# Editing a minibinder against FabZ

How does a small helical protein cover a patch of greasy side chains and prolines while accommodating the polar and charged groups scattered among them? That is the problem posed by this site on bacterial FabZ, the 3-hydroxyacyl-[acyl-carrier-protein] dehydratase. All structures and binding effects here are model predictions, and experiments might show something different.

Target sequence: MTEETASTPPASPPPAGGRRELDISAIRKAIPHRYPFLLVDKVEILEEDKKAVGTKCVTVNEPFFAGHFPEHPIMPGVLVVEAMAQTAAAMLLSKDSPAHKNKLAYFMGINEAKFRAPVLPGTVLKLHVEVLRLGRVGKFRGEAFVEGKLVAEAEMTFALVEPRENA

Starting binder: SEARRLVEEAIELVEKGIKGEYDSKKIQKKIDEIFEVNPKLTLPYFTLKLLANIPGMAEFLAEVLKEYKKEV

Predicted structure:
Amino acid sequence: MTEETASTPPASPPPAGGRRELDISAIRKAIPHRYPFLLVDKVEILEEDKKAVGTKCVTVNEPFFAGHFPEHPIMPGVLVVEAMAQTAAAMLLSKDSPAHKNKLAYFMGINEAKFRAPVLPGTVLKLHVEVLRLGRVGKFRGEAFVEGKLVAEAEMTFALVEPRENA
Amino acid sequence: SEARRLVEEAIELVEKGIKGEYDSKKIQKKIDEIFEVNPKLTLPYFTLKLLANIPGMAEFLAEVLKEYKKEV
């Protein structure tokens, strides 16, 4: 039995400041993306609505390697950026509050994308995202790392909309 | 539904391109038409247009569109 009442989970020990982790089940509840377009395996929320780190295990069996490139499997840069976007969306849409419940994420654009090193099979991609502006049209910055080295970065714009808002 | 029909047409264009000459502009235009009819879907339309410009990604794009079809 814990030292506190059974009705309240304890605050996380402050190792890295009250982190919340989304496993694949939670991610699938937060965003509608599925195979083969779901590109994030778990998400660690560092600051609610502000900062998160997604994890993508990049394996040789990813379907996008068949054509990119047949003799030299390299994860397409556009999909590294997409994985950053899914990390941010999972964070923003995982909250069970009226402000976020049942909303859809719509990406409006990508700015300042830079691809600094190839992402190869057998790597763990760490997808750091930070919300720069919240609103009907928001902005976030993404940085992807492999073994602590920056391999890609981008600035992106997005919107959160009601599922039937523009029907 | 109109959205479903447009997605089916996009898949056909992509698959035809795999077997012959790939027409990225036709595919992108079809993706635009899908978004105009059903903008509420959460599939990142911008990323799909970027994928359409990479012929080597055509099989992957077709798989993504097939999964998207289940949502319309």

Each candidate is made from, and compared with, the parent sequence, meaning the best binder so far. Edits carry forward only when a candidate ranks higher.

## E59P

What happens when proline replaces binder Glu59, a helix 4 residue with no lasting target contact?

Predicted binding is essentially unchanged, and the edit is not kept. Proline makes no stable contact either. It often disrupts helices, but seems tolerated here.

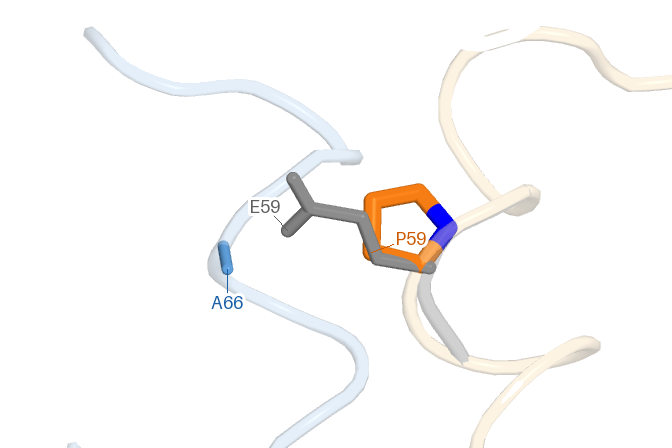
E59P is shown near target Ala66, with the old side chain gray, the new one orange and the target blue. Each close-up shows one of several predicted models, with close polar atoms joined by dashes; a bond that most other predictions lack is treated as absent in the text.

## F46L

Binder Phe46, in helix 3, lies against the target strand at Gly109 and Ile110. How does leucine compare?

The candidate ranks about level, so the parent sequence stays. Leu46 covers the same residues, and binder Leu51 gains contact with target Val78. An aromatic ring appears unnecessary here.

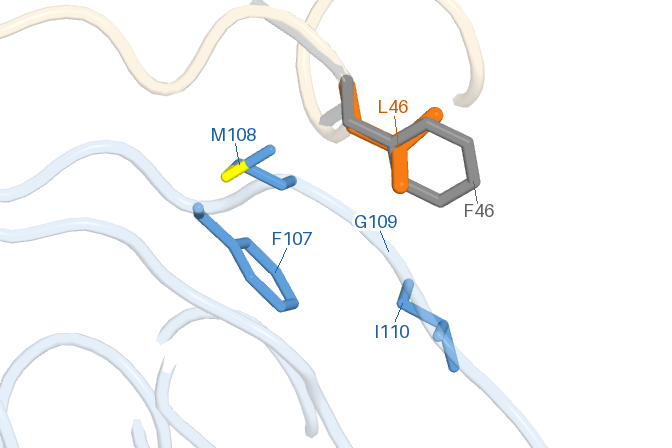
F46L is shown beside target Phe107, Met108, Gly109 and Ile110.

## F46G and E63F

What if that same Phe46 becomes glycine, while binder Glu63, which meets target Pro36 from helix 4, becomes phenylalanine?

The pair is predicted to weaken binding. Phe63 reaches target Tyr35, Pro36 and Pro63, but Gly46 loses the old strand contacts and only grazes target Phe107. Lost packing and a floppier helix are plausible causes, though neither edit is isolated.

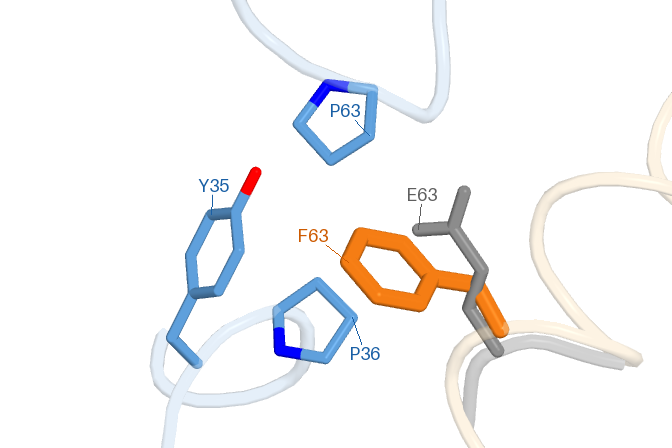
E63F is shown with target Tyr35, Pro36 and Pro63.

## T47W and M57L

Binder Thr47, in helix 3, touches target Phe37 and hydrogen-bonds to Glu82. Binder Met57, in helix 4, rests against target Phe64, His68 and Pro76. What do tryptophan and leucine do in their places?

This candidate ranks lower. Trp47 keeps threonine's contacts and adds target Val78, Val81 and Ile110, while binder Glu63 gains a hydrogen bond to target Tyr35. However, binder Leu57 lacks the contact with target Phe64, and binder Leu51 loses target Leu79. The added bulk may unsettle neighboring packing, or leucine may lack methionine's reach.

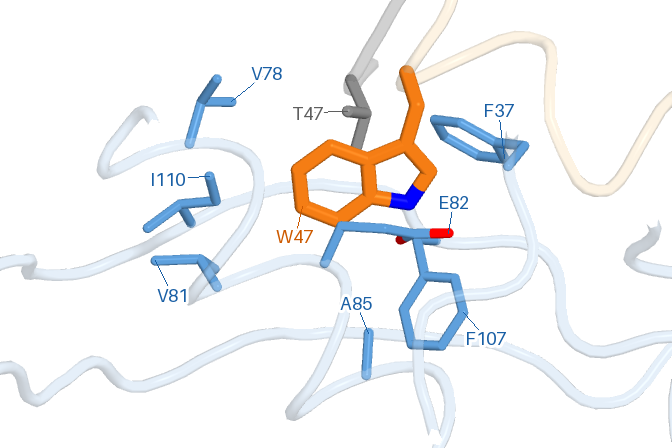
T47W is shown among target residues including Phe37, Val78, Val81, Glu82 and Ile110.

## F60L

Binder Phe60, in helix 4, sits among target Pro36, Phe37, Pro63, Phe64 and Leu79. How does leucine fare there?

Predicted binding is greatly reduced, and the model cannot place the binder reliably. Leucine is also hydrophobic, so this pocket probably depends on the size and flat shape of the phenyl ring.

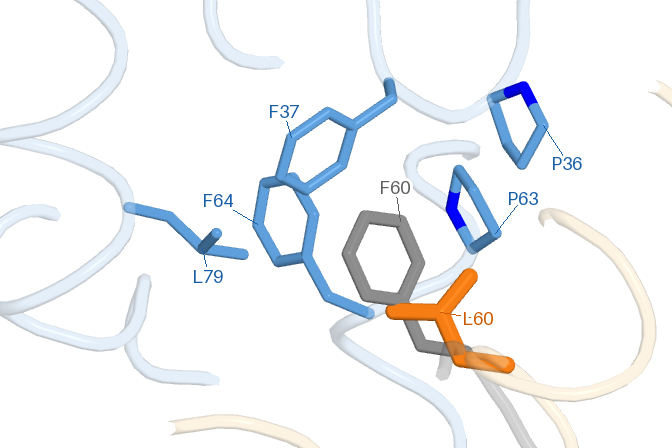
F60L is shown with target Pro36, Phe37, Pro63, Phe64 and Leu79.

## P44L and E63Q

Binder Pro44, in helix 3, touches target Phe37, and binder Glu63 touches target Pro36. What follows when they become leucine and glutamine?

Predicted binding is improved, and this becomes the parent sequence. Both contacts persist, while Leu44 adds target His33 and Gln63 hydrogen-bonds to target Tyr35. The extra nonpolar contact, the neutral hydrogen-bonding amide or both could be responsible.

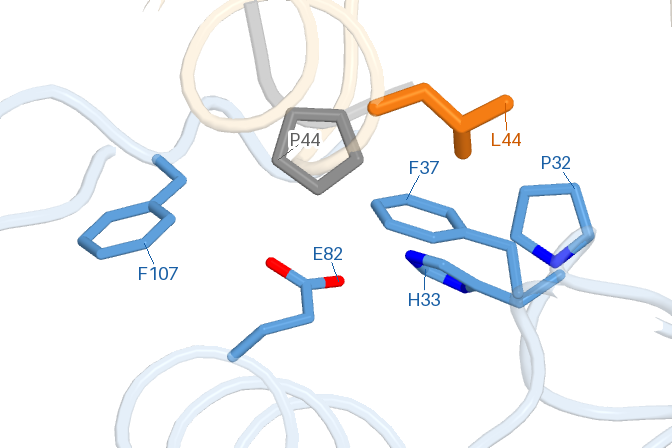
P44L is shown near target residues including His33 and Phe37.

## L43Y

What does tyrosine do in place of binder Leu43, which leans on target His33 from helix 3?

It is predicted to strengthen binding and is carried forward. Tyr43 spans target Pro32 and His33, although binder Leu44 gives up its own contact with that histidine. Aromatic rings sit well against proline and histidine, which likely explains the gain.

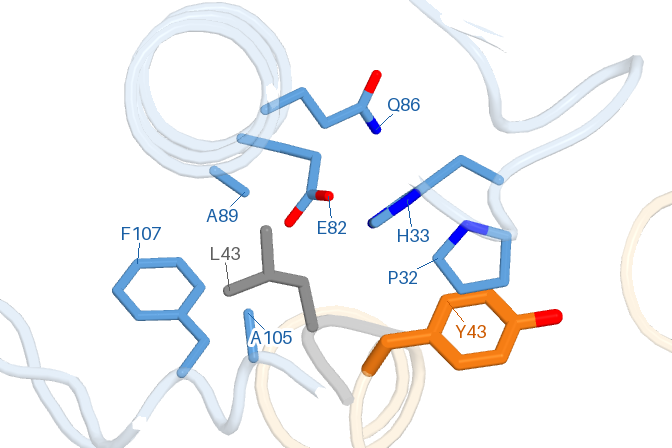
L43Y is shown with target Pro32, His33 and surrounding residues.

## T42A, Y43Q and I54E

In binder helix 3, Thr42 touches target Tyr106, and Tyr43 covers target Pro32 and His33. Binder Ile54, in a loop, brushes target His68 and Val78. What if they become alanine, glutamine and glutamate?

The candidate is less likely to bind, by the model. Ala42 retains its contact, while Glu54 has no persistent partner. Gln43 keeps tyrosine's partners and adds target Leu104 and Ala105, hydrogen-bonding to the latter's backbone. These additions may not repay the lost ring and nonpolar surface.

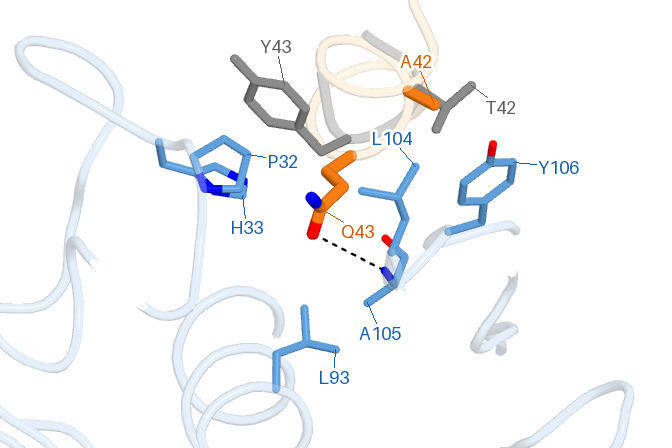
Y43Q and T42A are shown near target Pro32, His33, Leu104, Ala105 and Tyr106.

## L51D

Binder Leu51, in helix 3, contacts target Leu79. What is the effect of aspartate there?

The candidate ranks far lower, with no dependable bound arrangement. Burying a charge against a greasy surface probably costs too much, since nothing replaces the water it sheds.

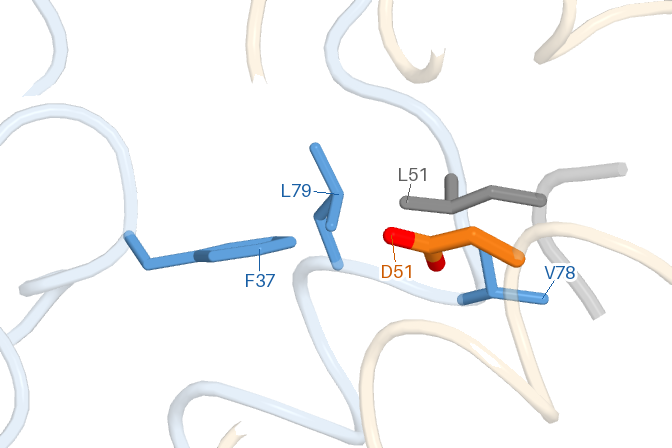
L51D is shown with target Phe37, Val78 and Leu79.

## K40W and Q63V

Binder Lys40, in helix 3, skims target Leu104, while binder Gln63 touches target Pro36 and hydrogen-bonds to Tyr35. How do tryptophan and valine compare?

Predicted binding is reduced. Trp40 remains peripheral, and Val63 keeps the proline contact without the hydrogen bond. Binder Glu59 and Glu67 pick up target Ala66 and Tyr35 respectively, but binder Phe60 and Val64 both lose target Phe37. This suggests that helix 4 sits less favorably.

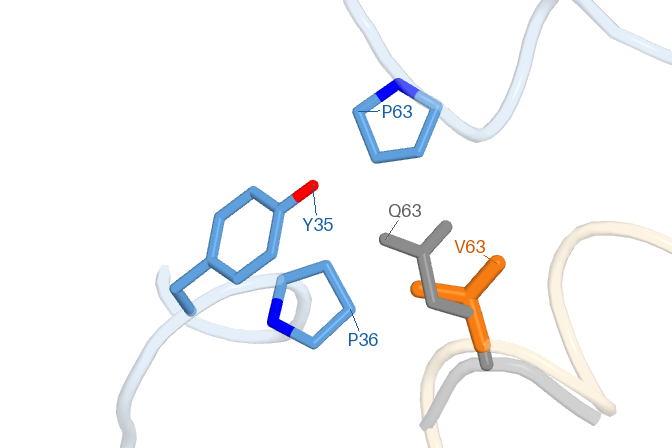
Q63V is shown beside target Tyr35, Pro36 and Pro63.

## L48I, G56L and F60I

Binder Leu48, in helix 3, lightly meets target Phe37, and binder Gly56, in helix 4, just reaches target Gly67 and His68. What if they become isoleucine and leucine, while the binder's pocket-filling Phe60 becomes isoleucine?

The combination is predicted to weaken binding sharply, leaving no trustworthy complex. Losing the ring at 60 could suffice, as F60L suggests, though crowding at 56 may contribute.

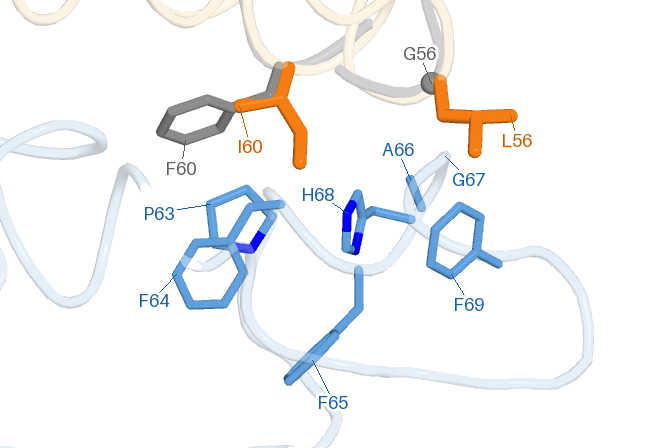
F60I and G56L are laid onto the parent sequence's pose beside target Pro63 through Phe69.

## P39E and L51K

Binder Pro39, in helix 3, lies against target Arg164, and binder Leu51 against target Leu79. What comes of glutamate and lysine in their places?

By the model, this candidate is far less likely to bind, and its placement is uncertain. Together with L51D, it suggests that position 51 tolerates neither charge, although the effect of P39E cannot be separated.

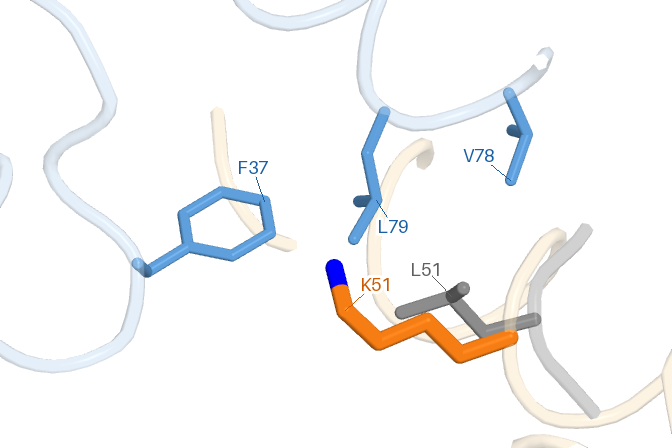
L51K is laid onto the parent sequence's pose near target Phe37, Val78 and Leu79.

## P39Q and F60W

What if binder Pro39, beside target Arg164, becomes glutamine, and binder Phe60, in its hydrophobic pocket, becomes tryptophan?

Predicted binding is greatly reduced. Both new residues keep the old partners, so the contacts do not explain it. The larger ring may fit poorly, or proline may help shape helix 3.

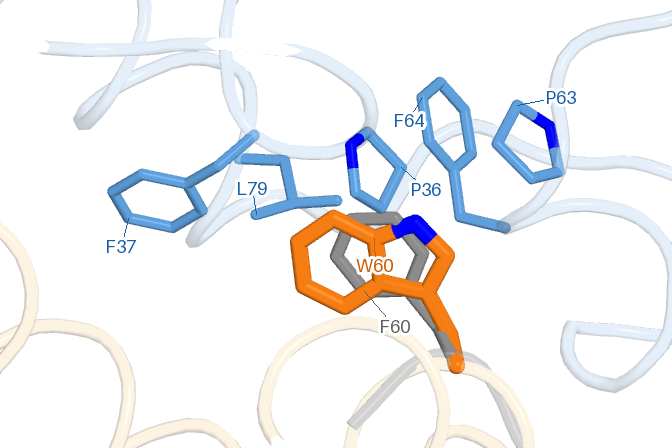
F60W is shown among target Pro36, Phe37, Pro63, Phe64 and Leu79.

## V14I, N38D and F46L

Binder Val14, in helix 1, and Asn38, in a loop, have no regular target partners, while binder Phe46 now lies along target Phe107 through Ile110. How do isoleucine, aspartate and leucine fare?

The candidate ranks higher, and all three edits enter the parent sequence. Ile14 and Asp38 still form no lasting target contacts. Leu46 keeps the strand contacts except target Met108, and binder Leu51 gains target Val78. Since F46L alone was neutral earlier, the gain may reflect changes within the binder's fold or leucine's new neighbors.

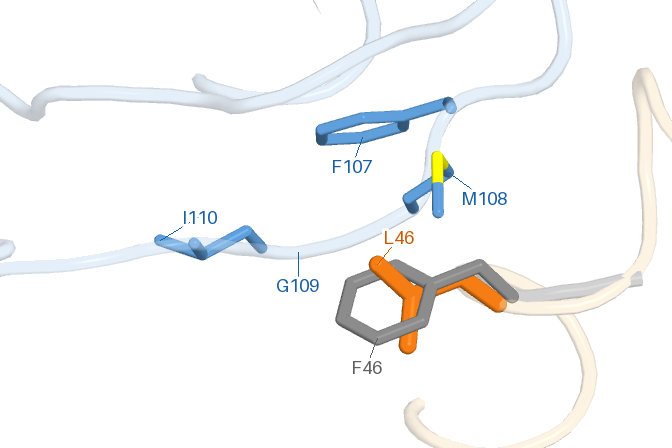
F46L is shown along target Phe107, Met108, Gly109 and Ile110.

## Y43L, L51W and Q63S

Binder Tyr43 covers target Pro32 and His33, binder Leu51 meets target Val78 and Leu79, and binder Gln63 engages target Tyr35 and Pro36. What happens with leucine, tryptophan and serine instead?

This candidate ranks far lower, and no reliable binding geometry emerges. Y43L reverses an earlier gain, tryptophan may overfill position 51, and serine may be too short for glutamine's hydrogen bond. Their shares of the loss are unknown.

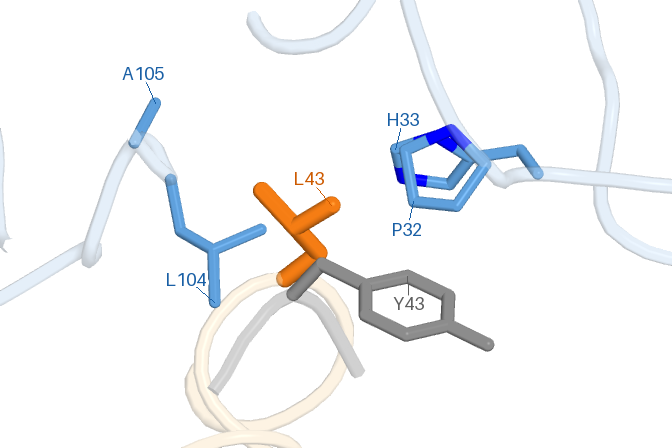
Y43L is shown with target Pro32, His33, Leu104 and Ala105.

## L46P

Binder Leu46 touches target Phe107, Gly109 and Ile110. What does proline do here?

It is predicted to weaken binding. Pro46 retains only target Phe107, probably because it has less reach, and it may also strain helix 3.

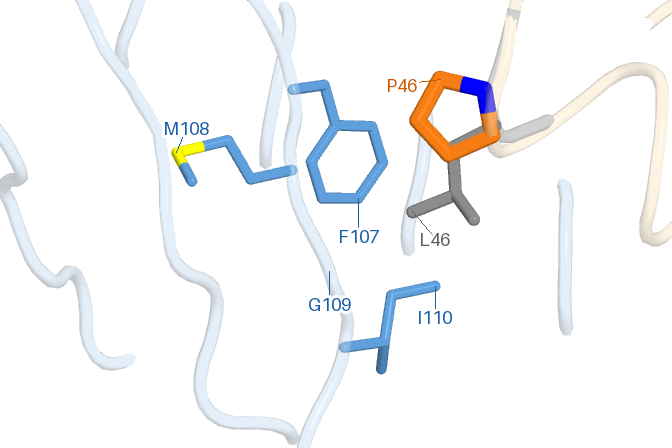
L46P is shown beside target Phe107, Met108, Gly109 and Ile110.

## P44L, E63Q, L43Y, V14I, N38D and F46L together

The best design overall carries these edits and ranks far higher than the starting binder.

Final binder: SEARRLVEEAIELIEKGIKGEYDSKKIQKKIDEIFEVDPKLTYLYLTLKLLANIPGMAEFLAQVLKEYKKEV

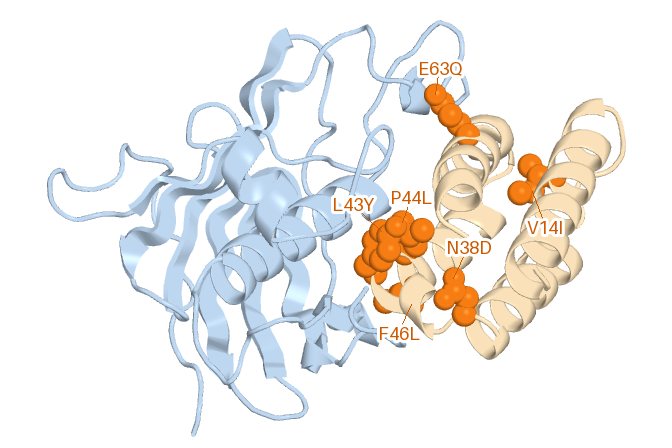
The whole final complex is shown with the target pale blue, the binder pale orange and the edited side chains as orange spheres.

What does this target want from a binder?

The predictions favor a largely hydrophobic face on binder helices 3 and 4. Its clearest anchors are phenylalanine at 60, in the target's pocket of Pro36, Phe37, Pro63, Phe64 and Leu79, and leucine at 51, against target Val78 and Leu79. Tyrosine is favored at 43, over target Pro32 and His33, while leucine or phenylalanine at 46 covers the target strand.

Support for binder Leu44, Thr47, Met57 and Gln63 comes only from combined edits. It points to nonpolar side chains at 44 and 57, a small hydrogen-bonding one at 47 for target Glu82, and an amide at 63 for target Tyr35.

The predictions disfavor charge at 51, a smaller aliphatic residue at 60 and proline at 46. With less certainty, they also disfavor glycine at 46 and tryptophan at 47, 51 or 60. Side chains that fit this surface appear to matter more than side chains that simply touch more of it.